# Fitting a nanobody to a YbaB/EbfC family protein

How can one binding surface suit both greasy and charged side chains, spread over helices and a long loop? Burying nonpolar atoms is generally favorable, but polar groups stripped of water need new partners. That is the problem posed by this site on a YbaB/EbfC family nucleoid-associated protein from Glycomyces.

Target sequence: MSEDSAEEMRGKAKAIERIAVELRAEAISEGGAVRVVAGAADSIWELDLRLNAFELSGVELGELIVETIKDANRKAGAEMAEQAGQIMGREISPESFDGTPERIEREEEQR

Starting nanobody: QVQLVESGGGLVQAGDSLRLSCAASGRTLFVLSSGWFRQALGKEREFVAVINLSSGSTYYTDSVKGRFTISRDNAKNTVYLQMNSLKPEDTAVYYCARSLFNISGPLLPEDLFFYWGQGTQVTVSS

In silico complex, binder last:
């Protein structure tokens, strides 16, 4: 790799790292009971529960929280992939930034 | 800035084993995959193995499947390549590399690995 190409790649890595640090995505459950703000690499920054969340059973609320977290992470991954793709000049899958542990079968999914 | 240092290379006989280590230092955010590449004299650098640092999922080039094992120790920020049943064709400089991307198989292009070590020589004699 030429020295110019190496510097270009370092610049791209820095830009992607900055976006990953700053990026936030919000998901709100149906009915508004649960709100989650996620960042890159499946980080969770905010979890808000409204009063109507406590009308649910503990099991129902737990399931809704998990669902809302997954939705927020999906939105964060999609936005990260779009911005990284623009920087790299090629299509990047949202799963490229998913930090959730994955089983081997995940690699069979369409990208 | 991330610095990667490989170690564990050397001269061995065909059939022997070696374990390569790649210690990472410096601050990295969102480094999701680590891999090994190798370059034989006069040839293009080629993919050997990759591990997803979060899930532990691994992928290998066909010529090393069943012989090489990539693993990680996240507490030490170190990735290993255990190389068993070495063959003369495994002779190469081995480079560790890290990516900001999850790896979805051995098709991830080399240009998505942003951080590279200096390399360690592995020589397998007949």
């Amino acid at each position: 790799m030429s020295e110019d190409s190496a510097e270009e790649m370092r610049g791209k890595a820095k830009a992607i790292e900055r976006i990953a640090v700053e990026l936030r995505a919000e998901a709100i459950s149906e009915g508004g009971a649960v709100r989650v703000v996620a960042g890159a690499a499946d980080s969770i920054w905010e979890l808000d529960l409204r009063l109507n969340a406590f009308e649910l059973s503990g099991v129902e609320l737990g399931e809704l929280i998990v669902e809302t977290i997954k939705d927020a992470n999906r939105k964060a991954g999609a936005e990260m992939a779009e911005q990284a793709g623009q920087i790299m000049g090629r299509e990047i899958s949202p799963e490229s930034f998913d930090g959730t542990p994955e089983r081997i079968e995940r690699e069979e999914e369409q990208r | 800035q991330v610095q990667l240092v490989e170690s564990g290379g050397g001269l061995v006989q065909a059939g022997d084993s070696l374990r390569l280590s790649c210690a990472a230092s410096g601050r990295t955010l969102f480094v999701l995959s680590s891999g090994w590449f190798r370059q034989a004299l006069g040839k293009e650098r080629e993919f050997v193995a990759v591990i997803n640092l979060s899930s532990g999922s691994t992928y290998y080039t066909d010529s090393v499947k069943g012989r090489f094992t990539i693993s990680r120790d996240n507490a030490k920020n170190t990735v290993y390549l255990q190389m068993n049943s070495l063959k003369p064709e495994d002779t190469a400089v081995y480079y560790c590399a890290r990516s900001l991307f999850n790896i979805s198989g051995p098709l991830l292009p080399e240009d998505l690995f942003f951080y590279w070590g200096q390399g360690t020589q592995v020589t397998v004699s007949s």

All structures and changes in binding described here are computed, with none measured in the lab. Each design adds swaps to the parent sequence, meaning the best one so far, and is compared with it. Numbering runs sequentially along each chain rather than following an antibody scheme. Residues belong to the nanobody unless marked as the target's.

## CDR3 and CDR1

Design 1. What happens when two CDR3 rings gain hydroxyls, through F101Y and F114Y?

Result: The pair is predicted to be deleterious. Neither this design nor the starting nanobody is placed reliably on the target, so contacts cannot explain why.

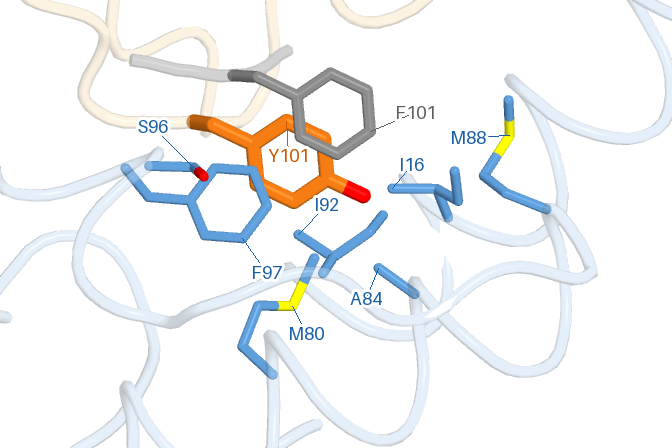
F101Y near target I16, M88 and F97, with the old side chain gray, the new one orange and target residues blue. The close-ups each come from a single predicted structure, whose polar contacts are dashed; the text follows the consensus of the predictions, so the two can differ.

Design 2. How does F101Y fare alongside G105R?

Result: This combination is also predicted to be deleterious, again without a dependable binding geometry. Both designs share F101Y, but neither tests it alone.

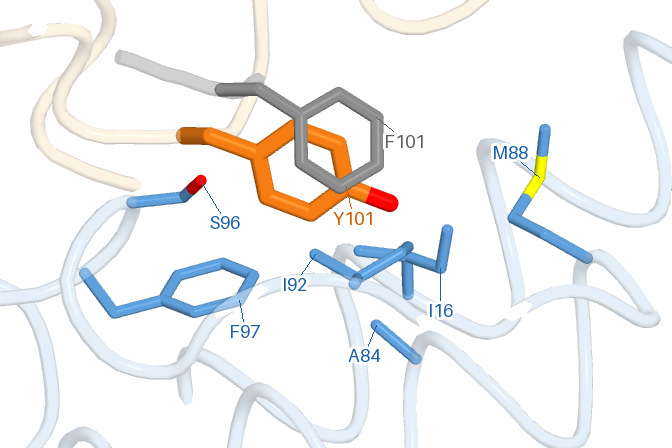
F101Y among target I16, A84, M88, I92 and F97.

Design 3. What follows from L32Y in CDR1 and L107N in CDR3?

Result: These swaps are predicted to be beneficial and enter the parent sequence. The nanobody now takes a well-defined position, with Y32 against target F97 and P101, while N107 makes no consistent contact. Aromatic rings pack well on phenylalanine and proline, a plausible explanation, although the two swaps cannot be separated.

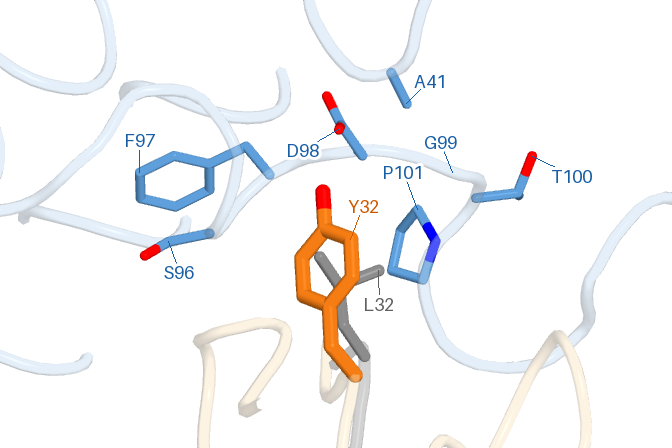
L32Y beside target A41 and the target loop from S96 to P101.

Design 4. What if F30L and L100V shrink two nonpolar side chains?

Result: The change is predicted to be deleterious. In the parent sequence, F30 touches target P101, and L100 lies on target helix residues A13, I16 and E17. The variant has no reliable placement, perhaps because smaller side chains cover these surfaces less fully.

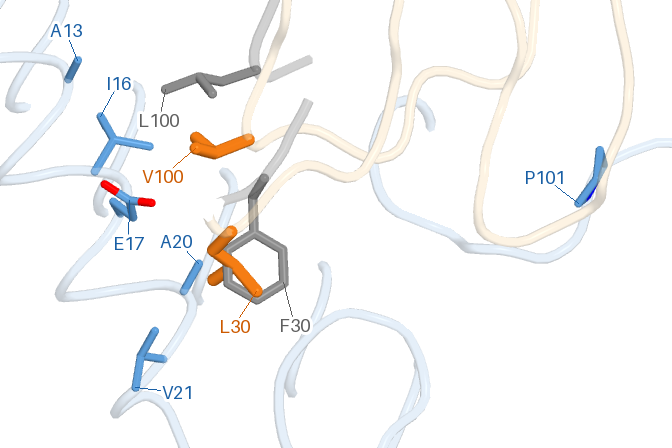
F30L and L100V with target A13, I16, E17 and P101.

Design 5. What do Y32F and F114R do together?

Result: They are predicted to be strongly deleterious, and the binding geometry becomes uncertain. One removes the hydroxyl from the ring beside target F97 and P101. The other puts a charge where F114 meets target M9, K12, A13, I16 and M88. Arginine may suit that largely nonpolar patch and its lysine poorly, but the hydroxyl could matter too.

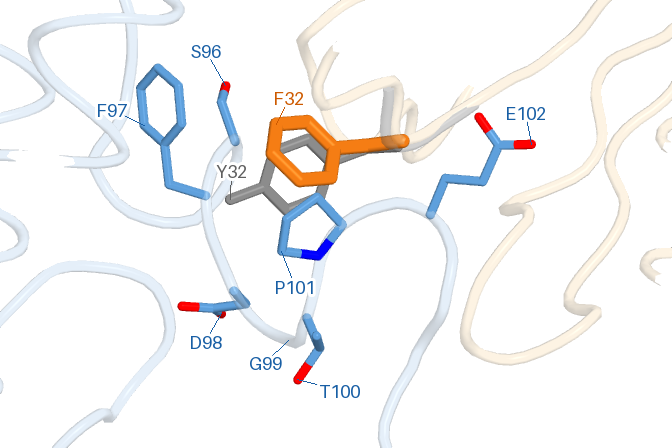
Y32F laid onto the parent pose, near target F97 and P101.

Design 6. How about L29R and V31I in CDR1, with F114H?

Result: The trio is predicted to be beneficial and is carried forward. Position 29 shifts from target E17 to target R103, and I31 keeps a backbone hydrogen bond with target E102. H114, smaller than phenylalanine and usually uncharged, still meets target M9, A13 and M88. Elsewhere, T28 gains hydrogen bonds to target E17 and I104, and W116 reaches target M1, so the benefit may be spread across the interface.

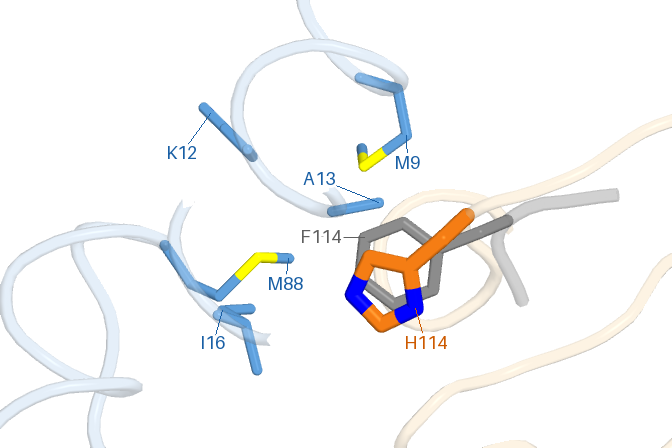
F114H with target M9, K12, A13, I16 and M88.

Design 7. What is the effect of G26F, L100W and H114M?

Result: This set is predicted to be strongly deleterious, leaving no trustworthy pose. G26 only grazes the target in the parent sequence, whereas L100 and H114 both sit on the helix around target A13. Tryptophan may be too bulky there, though any of the swaps could be responsible.

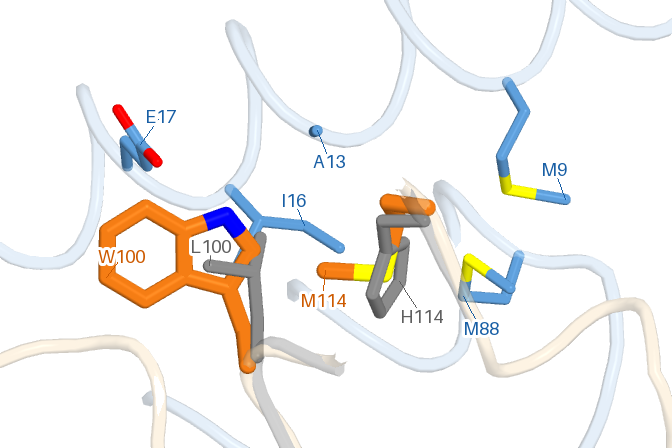
L100W and H114M laid onto the parent pose, near target M9, A13, I16 and E17.

## Along CDR3 and into CDR2

Design 8. What comes of the conservative swaps L108V and L112M?

Result: The pair is predicted to be beneficial and joins the parent sequence. Position 108 has no lasting contact before or after. M112 keeps leucine's contact with target R90 and adds target I92, possibly through its longer, more flexible chain. N102 gains a hydrogen bond to the backbone of target E95, while S54 loses one to target T100.

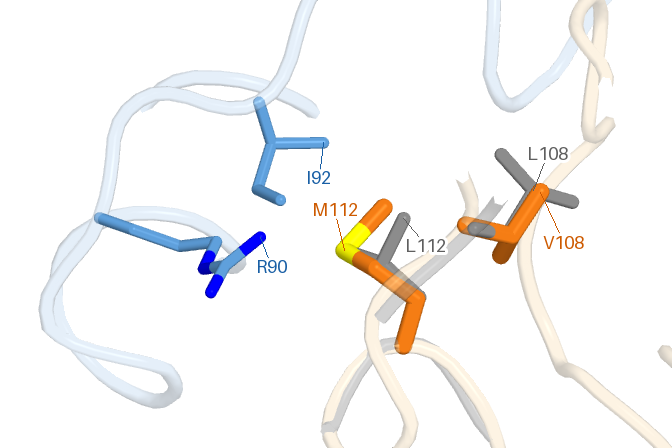
L112M and L108V with target R90 and I92.

Design 9. Where do R29Y and N102K lead?

Result: Together they are predicted to be deleterious. Y29 still rests on target R103, and K102 keeps the backbone pairing with target S96. However, asparagine's hydrogen bonds to the backbone of target E95 and D98 disappear. That loss may outweigh new contacts made by F30 and N74.

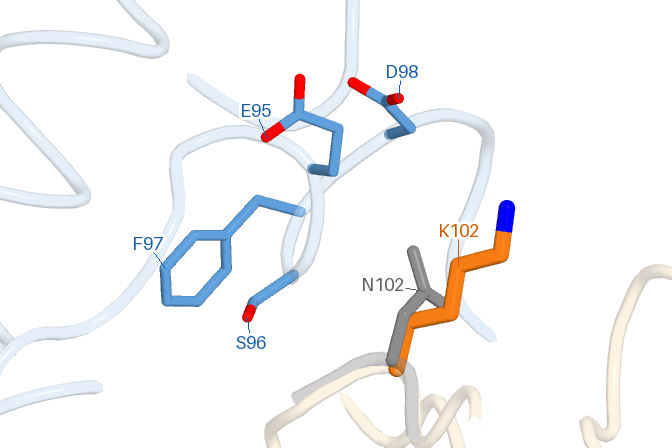
N102K beside target E95, S96, F97 and D98.

Design 10. What if R98S and Y115N shorten side chains at both ends of CDR3?

Result: The effect is predicted to be strongly deleterious, with no clear placement. In the parent sequence, R98 only brushes target I104, but Y115 lies on target A13 and hydrogen bonds to target E17. Asparagine is probably too short to do both jobs.

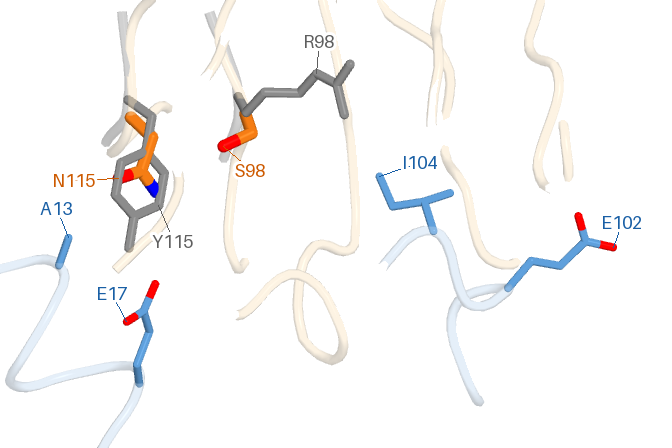
Y115N and R98S with target A13, E17, E102 and I104.

Design 11. How do G26M, R29E and H114Y fare?

Result: These swaps are predicted to be strongly deleterious. They add bulk near target I104, reverse the charge beside target R103, and enlarge the ring on target M9, A13 and M88. The resulting complex is too uncertain to show which matters.

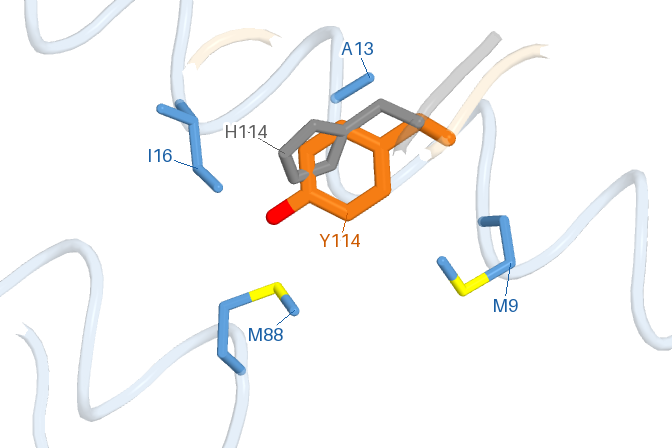
H114Y among target M9, A13, I16 and M88.

Design 12. What do two new glycines, S54G and P109G, bring?

Result: They are predicted to be beneficial, and both are kept. Position 54 remains at the fringe of target T100, and position 109 gives up a faint contact with target R90. Y32 loses a hydrogen bond to target F97, and H114 leaves target M88. The contacts do not explain the gain.

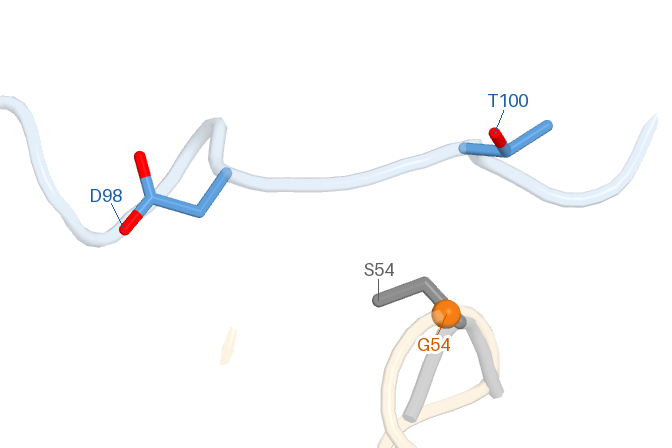
S54G near target D98 and T100.

Design 13. What happens when L53F in CDR2 accompanies Y115N?

Result: The combination is predicted to be strongly deleterious. F53 touches target E102 as leucine does, but N115 loses tyrosine's hold on target A13 and E17. Two large setbacks now share Y115N, which suggests that the tyrosine matters, although neither isolates it.

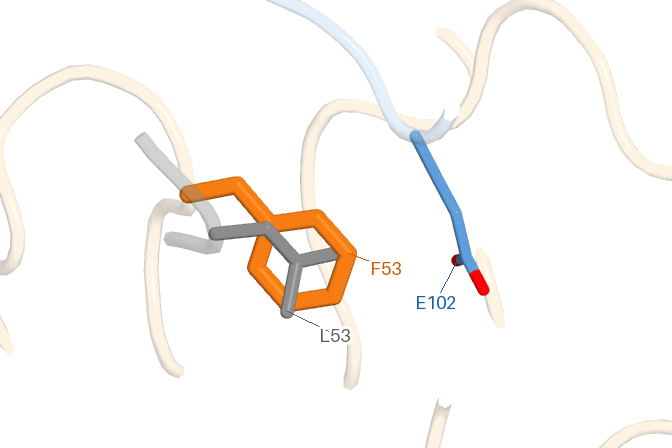
L53F beside target E102.

## The target's long loop

Design 14. What is the outcome of F101M with D111Y?

Result: This pair is predicted to be strongly deleterious, and no convincing pose remains. In the parent sequence, F101 nestles among target I16, A84, M88, I92, S96 and F97, while D111 forms a salt bridge with target R90. Losing either the ring or the charge could be costly.

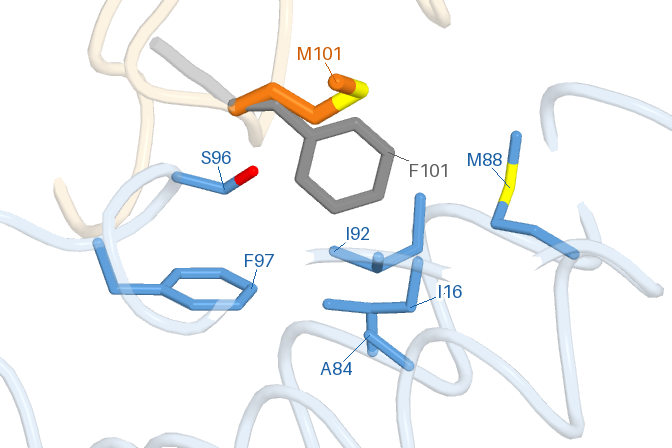
F101M laid onto the parent pose, among target I16, M88, I92 and F97.

Design 15. What if G26E and G105P replace two glycines?

Result: The change is predicted to be beneficial and updates the parent sequence. Neither new residue contacts the target steadily, and G26's backbone bond to target R106 is lost, as are T28's bonds to target E17 and I104. In exchange, R27 forms a salt bridge with target E102, R29 meets target I104, and Y32 meets target T100. The benefit may come indirectly, from a repositioned CDR1.

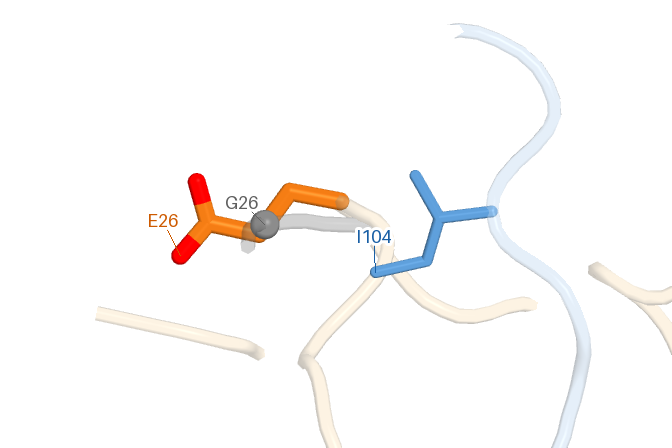
G26E shown with target I104.

Design 16. How does the interface respond to two positive charges, Y32K and N52R?

Result: Adding them is predicted to be deleterious. K32 trades the ring's packing on target F97, T100 and P101 for a hydrogen bond to the backbone of target D98. Position 52 still has no regular partner, and R27, R29 and F30 lose contacts. Though acidic, this loop seems to prefer a ring at position 32.

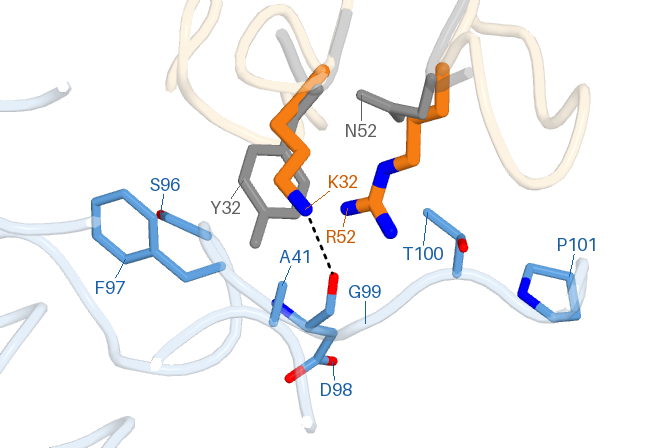
Y32K and N52R with target F97, D98, T100 and P101.

Design 17. What about R98Y, N102Q and D111R?

Result: The three together are predicted to be deleterious. R98, which by now forms a salt bridge with target E102, gives way to a tyrosine resting on target I104. Q102 loses the hydrogen bond to target E95, and R111 puts a like charge beside target R90, formerly aspartate's partner. Disrupted charge pairing is a likely contributor.

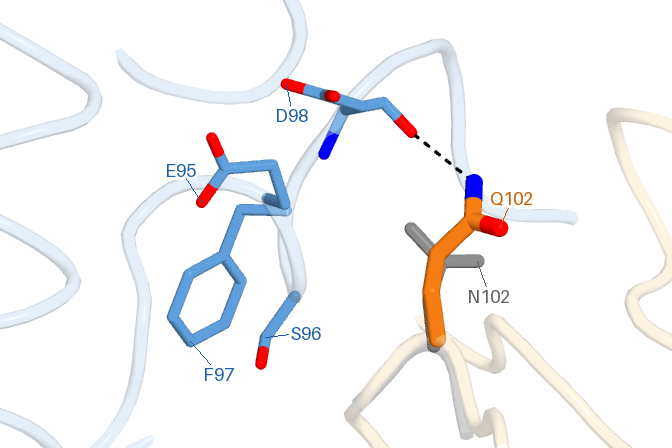
N102Q alongside target E95, S96, F97 and D98.

Design 18. What does F101Y do when paired with N102T?

Result: This design is predicted to be neutral, so the parent sequence stays. Y101 keeps target I92, S96 and F97 but loses target I16, A84 and M88. T102 still bonds to target S96 and D98, though not to target E95. M112 loses its packing, while D111 gains a backbone hydrogen bond to target R90. The contacts alone do not explain why these losses cost so little.

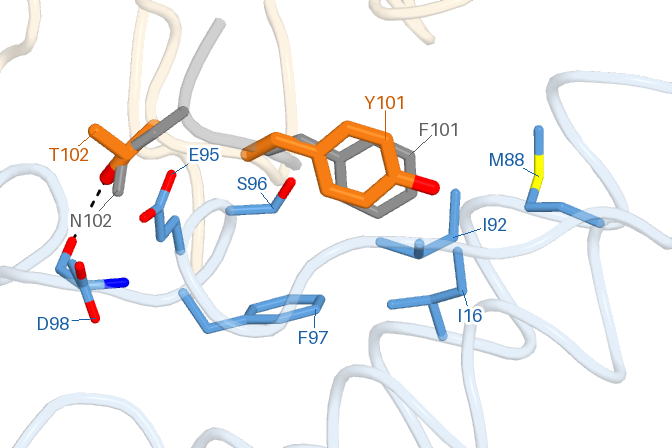
F101Y and N102T with target I92, E95, S96, F97 and D98.

Design 19. What does L53A do by itself?

Result: The swap is predicted to be beneficial and is retained. Leucine touches target E102, whereas alanine touches both target P101 and E102. I31, S34 and R72 gain contacts with target E102, although R27 loses its salt bridge there and H114 its contact with target M88. The smaller side chain probably lets the target loop settle closer.

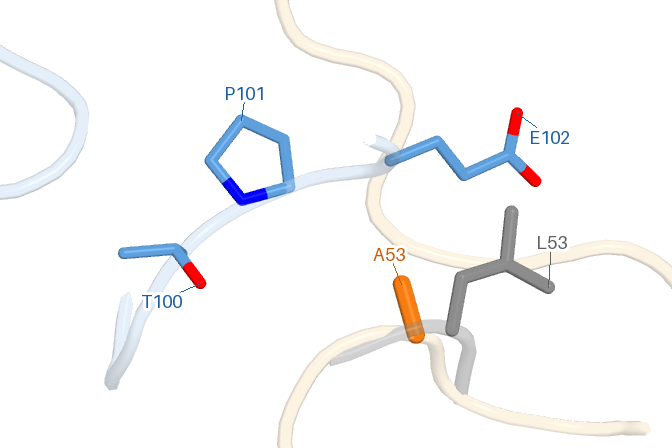
L53A beside target T100, P101 and E102.

## The whole interface

Design 19 is the best overall, with a confidently modelled interface and predicted binding far better than at the start. It carries G26E, L29R, V31I, L32Y, L53A, S54G, G105P, L107N, L108V, P109G, L112M and F114H.

Final sequence: QVQLVESGGGLVQAGDSLRLSCAASERTRFIYSSGWFRQALGKEREFVAVINAGSGSTYYTDSVKGRFTISRDNAKNTVYLQMNSLKPEDTAVYYCARSLFNISPPNVGEDMFHYWGQGTQVTVSS

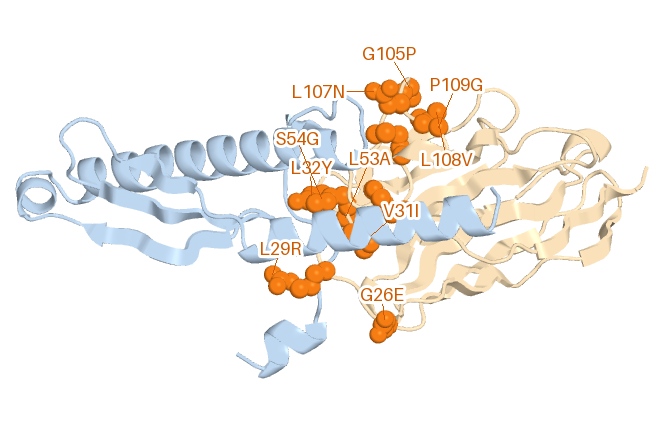
The final complex, with the target pale blue, the nanobody pale orange and side chains that differ from the start as orange spheres.

Only L53A is tested alone, so the other preferences are inferred from grouped swaps and modelled contacts.

On the target's helices, the predictions favor well-fitted, largely nonpolar surfaces: F30 on target A20 and V21, L100 on target A13 and I16, and a compact histidine at 114. Y115 supplies both a ring and a hydrogen bond to target E17. An aromatic ring at 101 suits the cluster around target I92 and F97.

Along the target's loop, they favor tyrosine at 32, a short polar residue at 102 to bond with the backbone, and a small one at 53. They also favor opposite charges, with D111 facing target R90, and R72 and R98 facing target E102.

The predictions argue against positive charges at 32, 111 or 114, resizing L100, lengthening N102, and removing the rings at 101 or 115.